# Substitutions at the interface of a nanobody with a deoxynucleoside kinase

The target was a bacterial deoxynucleoside kinase.

Target sequence: MQENPYYLVIAGNIGVGKTTLTQIIEKKLGWTPYYEKVVENPYLANFYKDMARWSFHSQIFFLTQRFKSHLNFQNAGTPIVQDRSIFEDAEVFAENLYRQNLMEKQDYATYRDLYETMVQTIRSPDLILYLKASPWTLLSRIRKRWRDVERNIDKEYLFQLNLRYDYWIRKIESKFPVLMVETDQNDLLKDIEWRDKILDAILEHYRIQIRTN

Starting nanobody sequence: AVQLQASGGGFVQPGGSLRLSCAASGFTLSTYTMGWFRQAPGKEREFVSYILALGTVTYYEDSVKGRFTISRDNSKNTVYLQMNSLRAEDTATYYCAASPRISISKNQDDYDYWGQGTQVTVSS

Structure prediction before any mutation:
Amino acid sequence: MQENPYYLVIAGNIGVGKTTLTQIIEKKLGWTPYYEKVVENPYLANFYKDMARWSFHSQIFFLTQRFKSHLNFQNAGTPIVQDRSIFEDAEVFAENLYRQNLMEKQDYATYRDLYETMVQTIRSPDLILYLKASPWTLLSRIRKRWRDVERNIDKEYLFQLNLRYDYWIRKIESKFPVLMVETDQNDLLKDIEWRDKILDAILEHYRIQIRTN
Amino acid sequence: AVQLQASGGGFVQPGGSLRLSCAASGFTLSTYTMGWFRQAPGKEREFVSYILALGTVTYYEDSVKGRFTISRDNSKNTVYLQMNSLRAEDTATYYCAASPRISISKNQDDYDYWGQGTQVTVSS
């Protein structure tokens, strides 16, 4: 009986393919998925139009949804895979908005206090899979998806998020298991051998973890 | 002093074989992803192969698939590249590289440590 099911996070910038990989893991491995609910964020369209005005609102919505997702998977009987984590919401997205002067100091301080309080009640992932791509690859992938809310994304914002992701991953990789997957030259849907190597790497870590627990 | 030392290069006829070795000192390879890259004169460095820490996940560039085999011996702190059916276009300086994380990447910038390289020359 597995007391704490294996917990995988798929991390990565907007447009990198997190949802696609999460779907593949659900289909191929039978793991329980927790998808990011991007289209349900009522502030997201306004945020992409006027980031400074809507940054706090948009980030609080995402933080809340991620926390609800954590509450829901406590009862999972199988390994779980999460499409973006609460850690990315704070350490990448919210921090980037603050650093770019797109979130006020007091709003960010309140956001951090809430985030840190929430994190005290959740378990850490067993593995973070970081999907990495160049900003130009990301822009190309976003435009092909025809999501109206993301079509007008500021290139500079996307570039800064990419730098922030790399920084965050470098900060945590000495203390936490990270599987890094570079994706510029490969397609999750077309490159079956390459994709199967990703699944093999996940399963290799999973088997080690269940043997030591 | 982290060092990777590649060796085993040389001159070989087309259709011949060579085995490259990459020995690490100053750190233990057992948790590292290891890769081989190569650079021909006047060309950019290109990906050849990688092997993950436990040795069960490997990947090859299309032009070497079926001819080259990457392997590792963690007890000897060494990674190998067995090159068979060598062709003139395989002529290059071969570099081994290490990433301290589990890394599925063909991008040289994702590898932190590099060997000095070993020359492979394939000519009749």
């Amino acid at each position: 009986m597995q007391e704490n099911p294996y917990y995988l996070v798929i991390a990565g910038n907007i447009g990198v393919g997190k949802t696609t990989l999460t779907q593949i893991i659900e289909k191929k491995l039978g793991w329980t998925p927790y998808y990011e609910k991007v289209v349900e964020n009522p502030y997201l369209a306004n945020f992409y139009k006027d980031m400074a005005r809507w940054s706090f609102h948009s980030q609080i919505f995402f933080l809340t949804q991620r926390f609800k997702s954590h509450l829901n998977f406590q009862n999972a009987g199988t390994p779980i895979v999460q499409d973006r984590s609460i850690f990315e919401d704070a350490e990448v997205f919210a921090e980037n908005l603050y650093r770019q002067n797109l979130m006020e100091k007091q709003d960010y301080a309140t956001y951090r206090d809430l985030y840190e309080t929430m994190v005290q009640t959740i378990r850490s992932p067993d593995l973070i899979l970081y999907l990495k791509a160049s900003p130009w690859t990301l822009l190309s992938r976003i435009r092909k998806r025809w999501r109206d809310v993301e079509r007008n994304i500021d290139k500079e914002y996307l570039f800064q998020l990419n730098l922030r992701y790399d920084y965050w991953i470098r900060k945590i990789e000495s203390k936490f298991p990270v599987l890094m997957v570079e994706t510029d030259q490969n397609d999750l849907l077309k490159d079956i051998e390459w994709r199967d190597k990703i699944l093999d790497a996940i399963l290799e870590h999973y088997r080690i973890q269940i043997r030591t627990n | 002093a982290v060092q990777l030392q590649a060796s085993g290069g040389g001159f070989v006829q087309p259709g011949g074989s060579l085995r490259l070795s990459c020995a690490a000192s100053g750190f233990t390879l057992s948790t590292y992803t290891m890769g081989w890259f190569r650079q021909a004169p006047g060309k950019e460095r290109e990906f050849v192969s990688y092997i993950l820490a436990l040795g069960t996940v490997t990947y090859y560039e299309d032009s070497v698939k079926g001819r080259f085999t990457i392997s590792r011996d963690n007890s000897k702190n060494t990674v190998y590249l067995q090159m068979n059916s060598l062709r003139a276009e395989d002529t290059a300086t071969y570099y081994c590289a290490a990433s301290p994380r589990i890394s599925i990447s063909k991008n040289q910038d994702d590898y932190d440590y590099w060997g000095q390289g070993t020359q492979v020359t394939v000519s009749s």

All structures and effects on binding described here were predicted computationally, and none was measured.

## CDR3 along the target strand

The first round changed S to I at position 103 in the binder's CDR3 (numbering is sequential along each chain), and the calculation strongly favored it. Serine had only grazed target M180, a strand residue, whereas isoleucine packed against it. A larger nonpolar side chain probably covered the methionine better. Although binder L52 lost its contact with target A201, and binder D112 its salt bridge to target R170, this variant became the parent sequence.

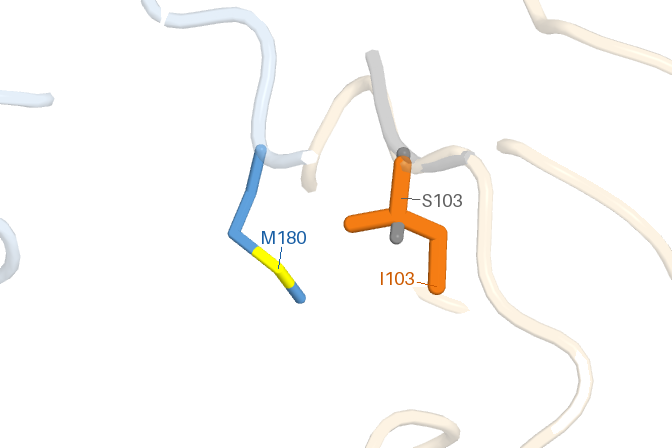
S to I at position 103 beside target M180, with the old side chain in gray, the new one in orange and the target in blue. The close-ups each come from a single predicted structure, whose polar contacts are dashed; only those that persist from model to model count as bonds in the text.

With I to M at position 104, the modelled interface improved and the substitution was carried forward. Both residues formed backbone hydrogen bonds with target M180 and E182 and lay against target L179, V181 and I198, but methionine also reached target K197. Its longer, unbranched chain may have fitted better between strand and helix. Elsewhere, binder L52 and V57 gained contact with target A201, while binder Y59 lost contact with target E193.

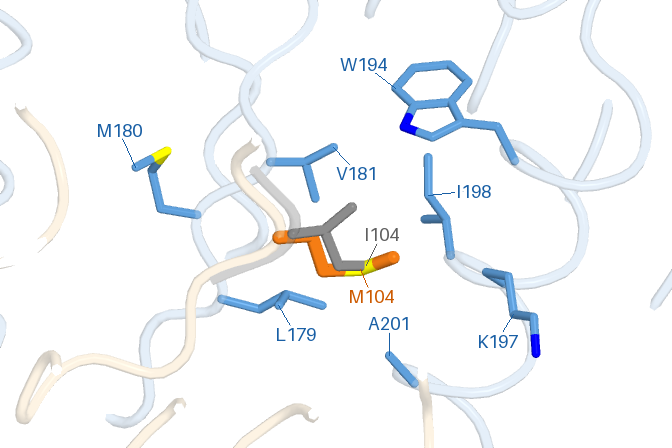
I to M at position 104, among target L179, M180, V181, W194, K197, I198 and A201.

## The periphery and the polar residues of CDR3

Changing Q to E at position 108 left the prediction essentially unchanged, and the parent sequence was kept. Neither side chain at this CDR3 position made a persistent contact with the target, so the added negative charge had no evident partner.

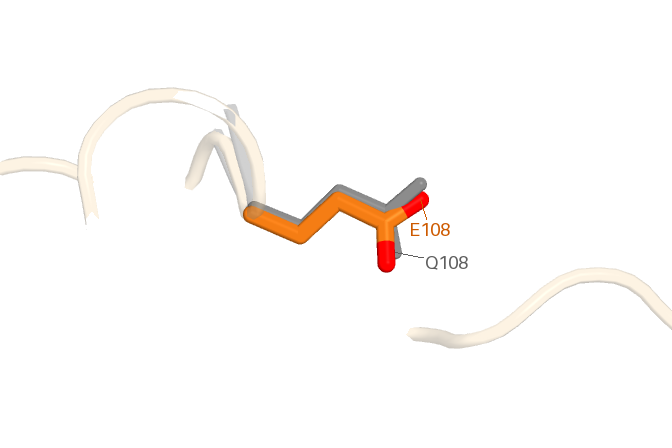
Q to E at position 108, with no target residue near enough to be drawn.

The calculation was indifferent to L to V at position 29, in CDR1. Neither leucine nor the shorter valine engaged the target consistently, and the parent sequence kept its leucine.

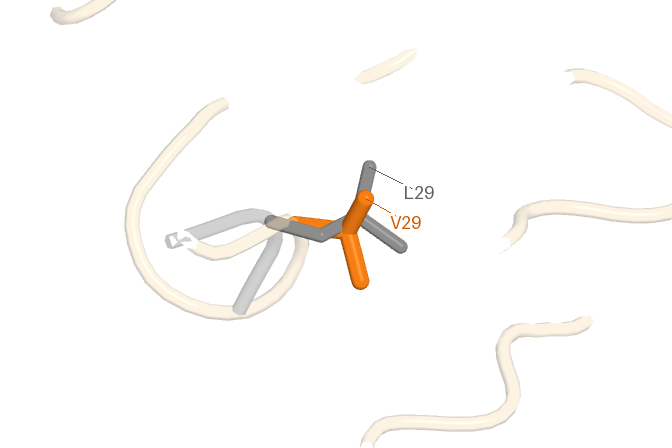
L to V at position 29, with no target residue close enough to appear.

Back in CDR3, S to K at position 105 was strongly disfavored. Serine had rested against target E182, but the lysine variant could not be placed on the target with confidence. Although a nearby glutamate might seem to invite a positive charge, the long side chain may have lacked room. Without a reliable structure, that explanation remained tentative.

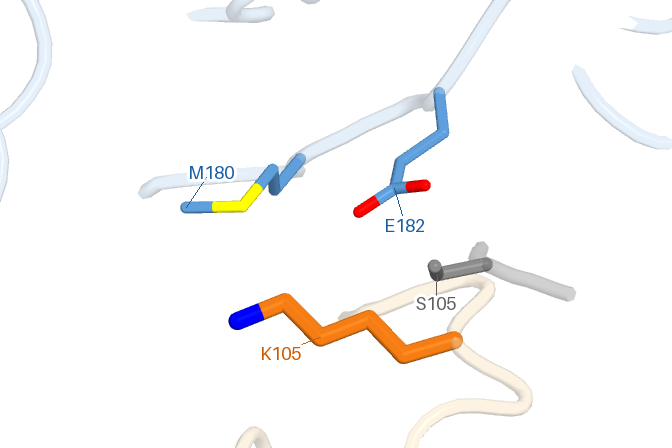
S to K at position 105, beside target M180 and E182.

The predicted effect of R to D at position 101, also in CDR3, was negative. Arginine had formed a salt bridge with target E173 and leaned on target R170 in the same helix, despite their like charges. Aspartate still touched E173 but brought a negative charge to it, suggesting that the salt bridge mattered more than relief from repulsion by R170. Binder L54 gained contact with target I208, and binder L52 parted from target A201.

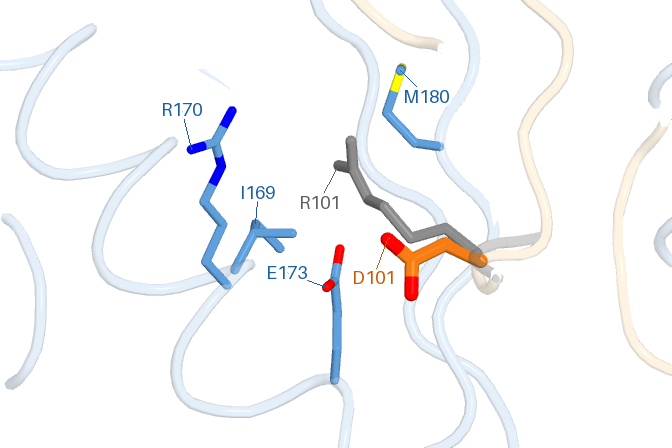
R to D at position 101, with target I169, R170, E173 and M180.

## Between the target strand and helix

In CDR2, Y to F at position 59 performed on a par with the parent sequence in silico and was not adopted. Both rings packed against W194 on the target helix, so the tyrosine hydroxyl appeared to contribute little.

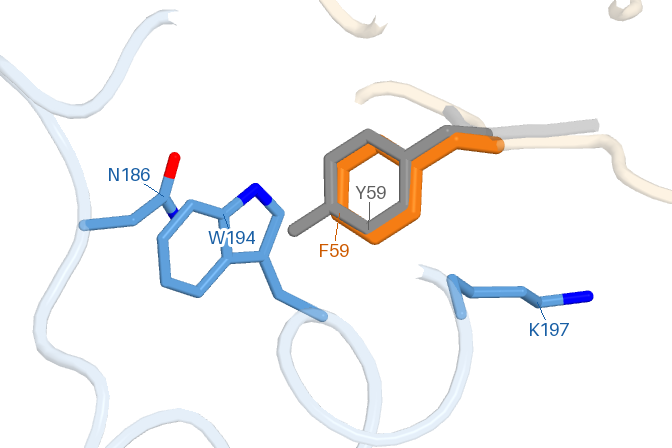
Y to F at position 59, near target N186, W194 and K197.

The next round combined I to K at position 103 with M to I at position 104, and the modelled interface deteriorated sharply. In the parent sequence, I103 had covered target M180 and M104 had spanned the target strand and helix; the variant yielded no dependable binding arrangement. The return to isoleucine undid an earlier gain, and a charged lysine plausibly suited M180 poorly, but its share of the loss was not tested separately.

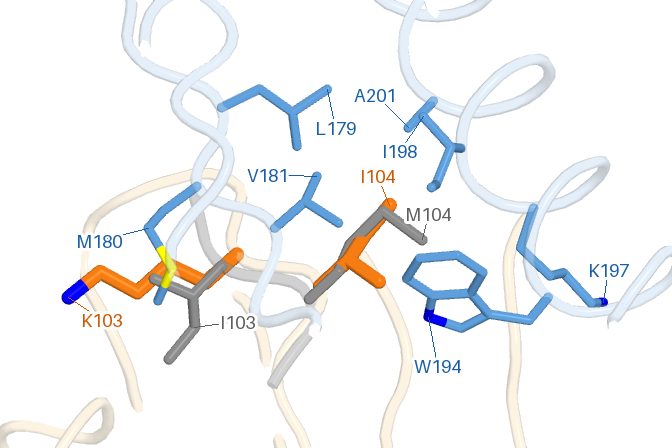
I to K at position 103 and M to I at position 104, with target L179, M180, V181, W194, K197, I198 and A201.

A variant with M to F at position 104 underperformed in silico by a wide margin. Phenylalanine preserved the backbone hydrogen bonds and the contacts with target V181, K197 and I198, but exchanged target L179 for A201. The salt bridge from binder R101 to target E173 disappeared, as did the contact of binder L52 with A201. The rigid ring may have disturbed a fit that flexible methionine allowed, so hydrophobicity alone seemed insufficient here.

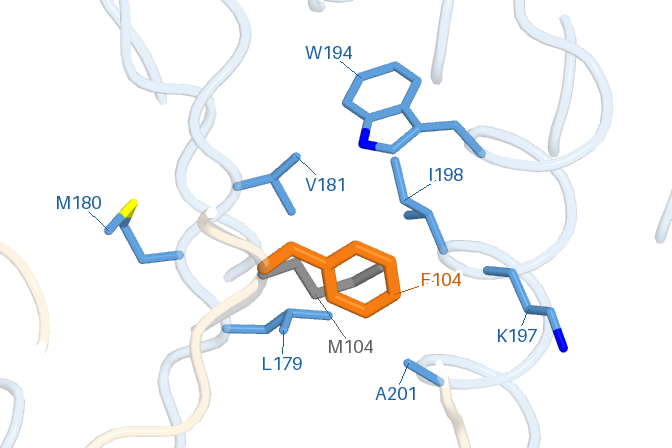
M to F at position 104, surrounded by target L179, M180, V181, W194, K197, I198 and A201.

Pairing M to I at position 104 with D to E at position 110, both in CDR3, had a large negative predicted effect. Isoleucine no longer reached target K197, and binder V57 lost contact with target A201. Glutamate, like aspartate, formed a salt bridge with target K132 and lay against target M180. The earlier comparison at position 104 suggested that isoleucine caused part of the decline, but the contacts did not reveal whether the longer acid added to it.

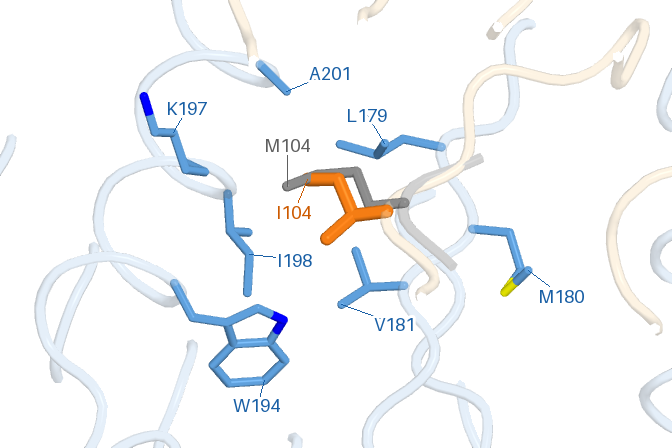
M to I at position 104, shown with target L179, M180, V181, W194, K197, I198 and A201.

## CDR2 on the target helix

Substituting G to K at position 55 made no appreciable difference to the prediction. Glycine had scarcely met target E204, whereas lysine lay along both E204 and H205. Binder Y59 also gained contact with target K197, while binder L52 lost target A201. The extra contacts brought no net predicted benefit, perhaps because restraining a flexible lysine has a cost, and glycine was retained.

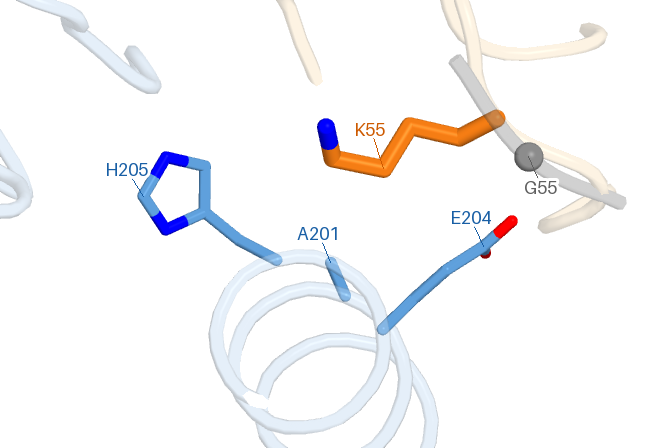
G to K at position 55, next to target A201, E204 and H205.

The calculation disfavored V to G at position 57. Valine had sat against target K197, D200, A201 and E204, along one face of the helix, but glycine made no lasting contact. Binder L52 also lost its contact with A201. Valine probably served to cover that alanine and the nonpolar stems of the charged residues around it.

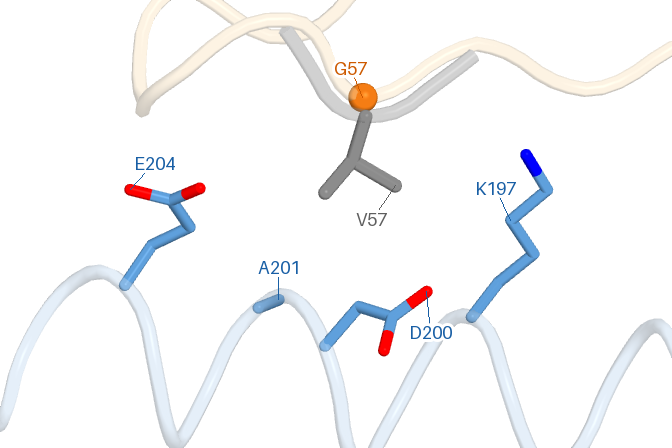
V to G at position 57, facing target K197, D200, A201 and E204.

With V to A at position 57, the modelled interface deteriorated severely. In place of valine's broad contact with the helix, alanine only brushed target E204, again suggesting that the site needed more side-chain volume. The contacts did not explain why alanine fared worse than glycine.

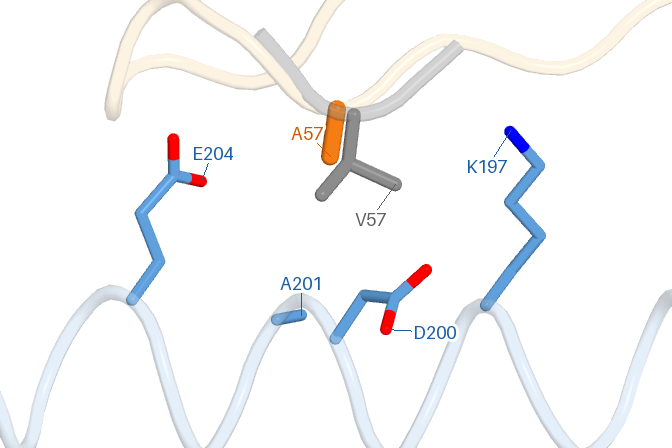
V to A at position 57, opposite target K197, D200, A201 and E204.

## Packing positions across CDR3 and CDR2

The predicted effect of I to L at position 103 was neutral, and isoleucine stayed. Leucine likewise packed against target M180, although binder D110 ceased to do so and binder L52 lost contact with target A201. A nonpolar side chain of this size seemed to matter more than where it branched.

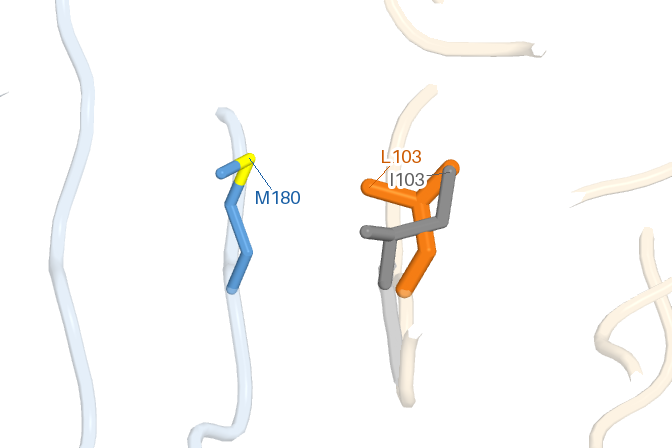
I to L at position 103, beside target M180.

Introducing S to Y at position 105 produced a variant that greatly underperformed in silico. Serine had fitted against target E182, whereas tyrosine gave no trustworthy model of the complex. Lysine and tyrosine differ in chemistry but are both much larger than serine, so their shared outcome pointed to limited space.

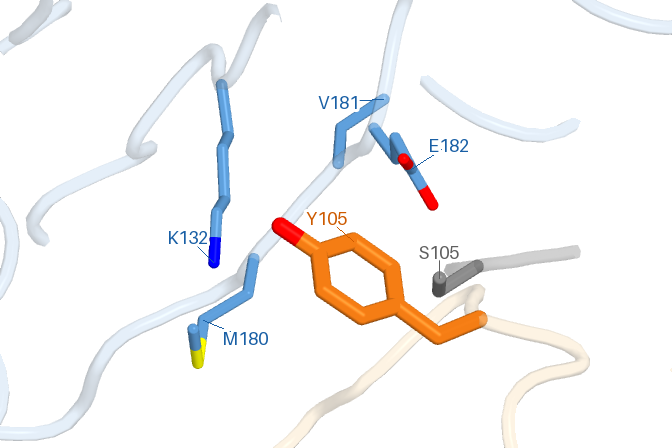
S to Y at position 105, with target K132, M180, V181 and E182.

The following round joined L to V at position 29 with L to I at position 52, and the predicted effect was positive. Both entered the parent sequence. Position 29 in CDR1 still had no stable target contact, while I52 in CDR2 only skimmed target A201, against which leucine had packed. Because V29 alone had been neutral, the gain probably arose from I52 or from the combination, but the contacts offered no explanation for it.

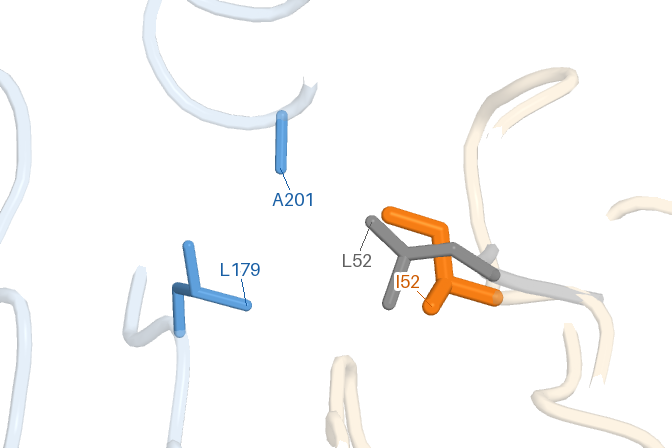
L to I at position 52, near target L179 and A201.

Against this parent sequence, I to W at position 102 in CDR3 was neither favored nor disfavored, and it was not kept. Tryptophan preserved the backbone hydrogen bond with target M180 and the contact with target L179, and extended to target L127 and H205. The site apparently had room for a large ring without rewarding it.

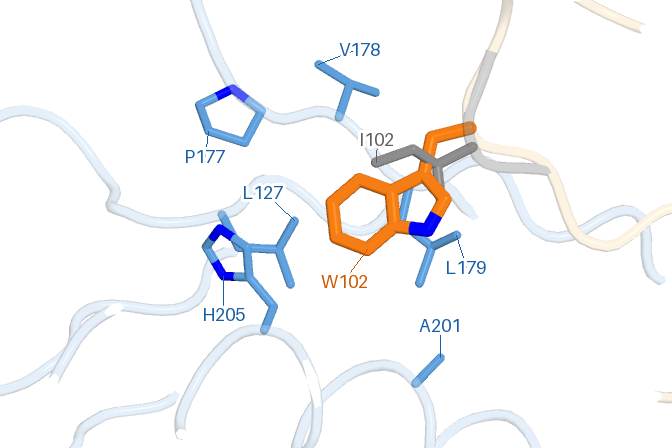
I to W at position 102, among target L127, P177, V178, L179, A201 and H205.

## The interface as a whole

The best design carried L to V at position 29, L to I at position 52, S to I at position 103 and I to M at position 104. It far outperformed the starting nanobody in silico, and its interface was predicted with confidence.

Final nanobody sequence: AVQLQASGGGFVQPGGSLRLSCAASGFTVSTYTMGWFRQAPGKEREFVSYIIALGTVTYYEDSVKGRFTISRDNSKNTVYLQMNSLRAEDTATYYCAASPRIIMSKNQDDYDYWGQGTQVTVSS

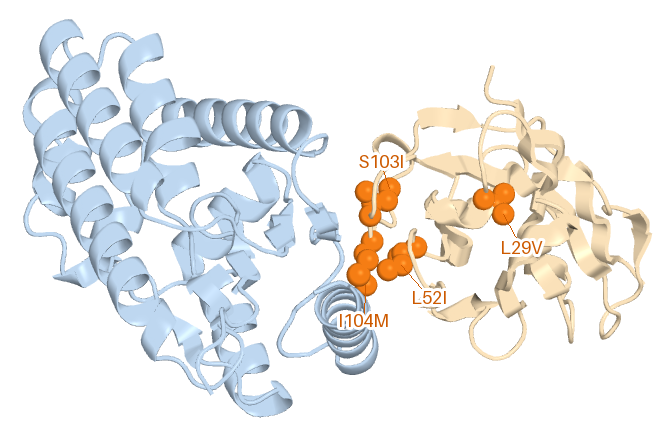
The whole final complex, with the target in pale blue, the binder in pale orange and the side chains that differ from the start as orange spheres.

The predictions favored a CDR3 that hydrogen-bonded through the backbone of positions 102 and 104 to target strand residues M180 and E182. Along this segment they preferred isoleucine or leucine at 103 over M180, flexible methionine at 104 between strand and helix, and a small serine at 105. Position 102 accepted isoleucine or tryptophan. Salt bridges flanked the segment, from binder R101 to target E173 and from binder D110 to target K132.

In CDR2, the calculation favored valine at 57 against the target helix and, alongside V29, isoleucine at 52. Either tyrosine or phenylalanine served at 59 against target W194. The final model also held hydrogen bonds from binder T56, T58 and K106 to target E204, K197 and N186, respectively, and a salt bridge from binder K65 to target E193, although these positions were never varied.

The predictions argued against bulky residues at binder position 105, phenylalanine at 104, aspartate at 101 and a shortened side chain at 57. Lysine at 103 and glutamate at 110 were suspect, but each appeared only with isoleucine at 104. Enlarging positions 55 or 102 added contacts without improving predicted binding.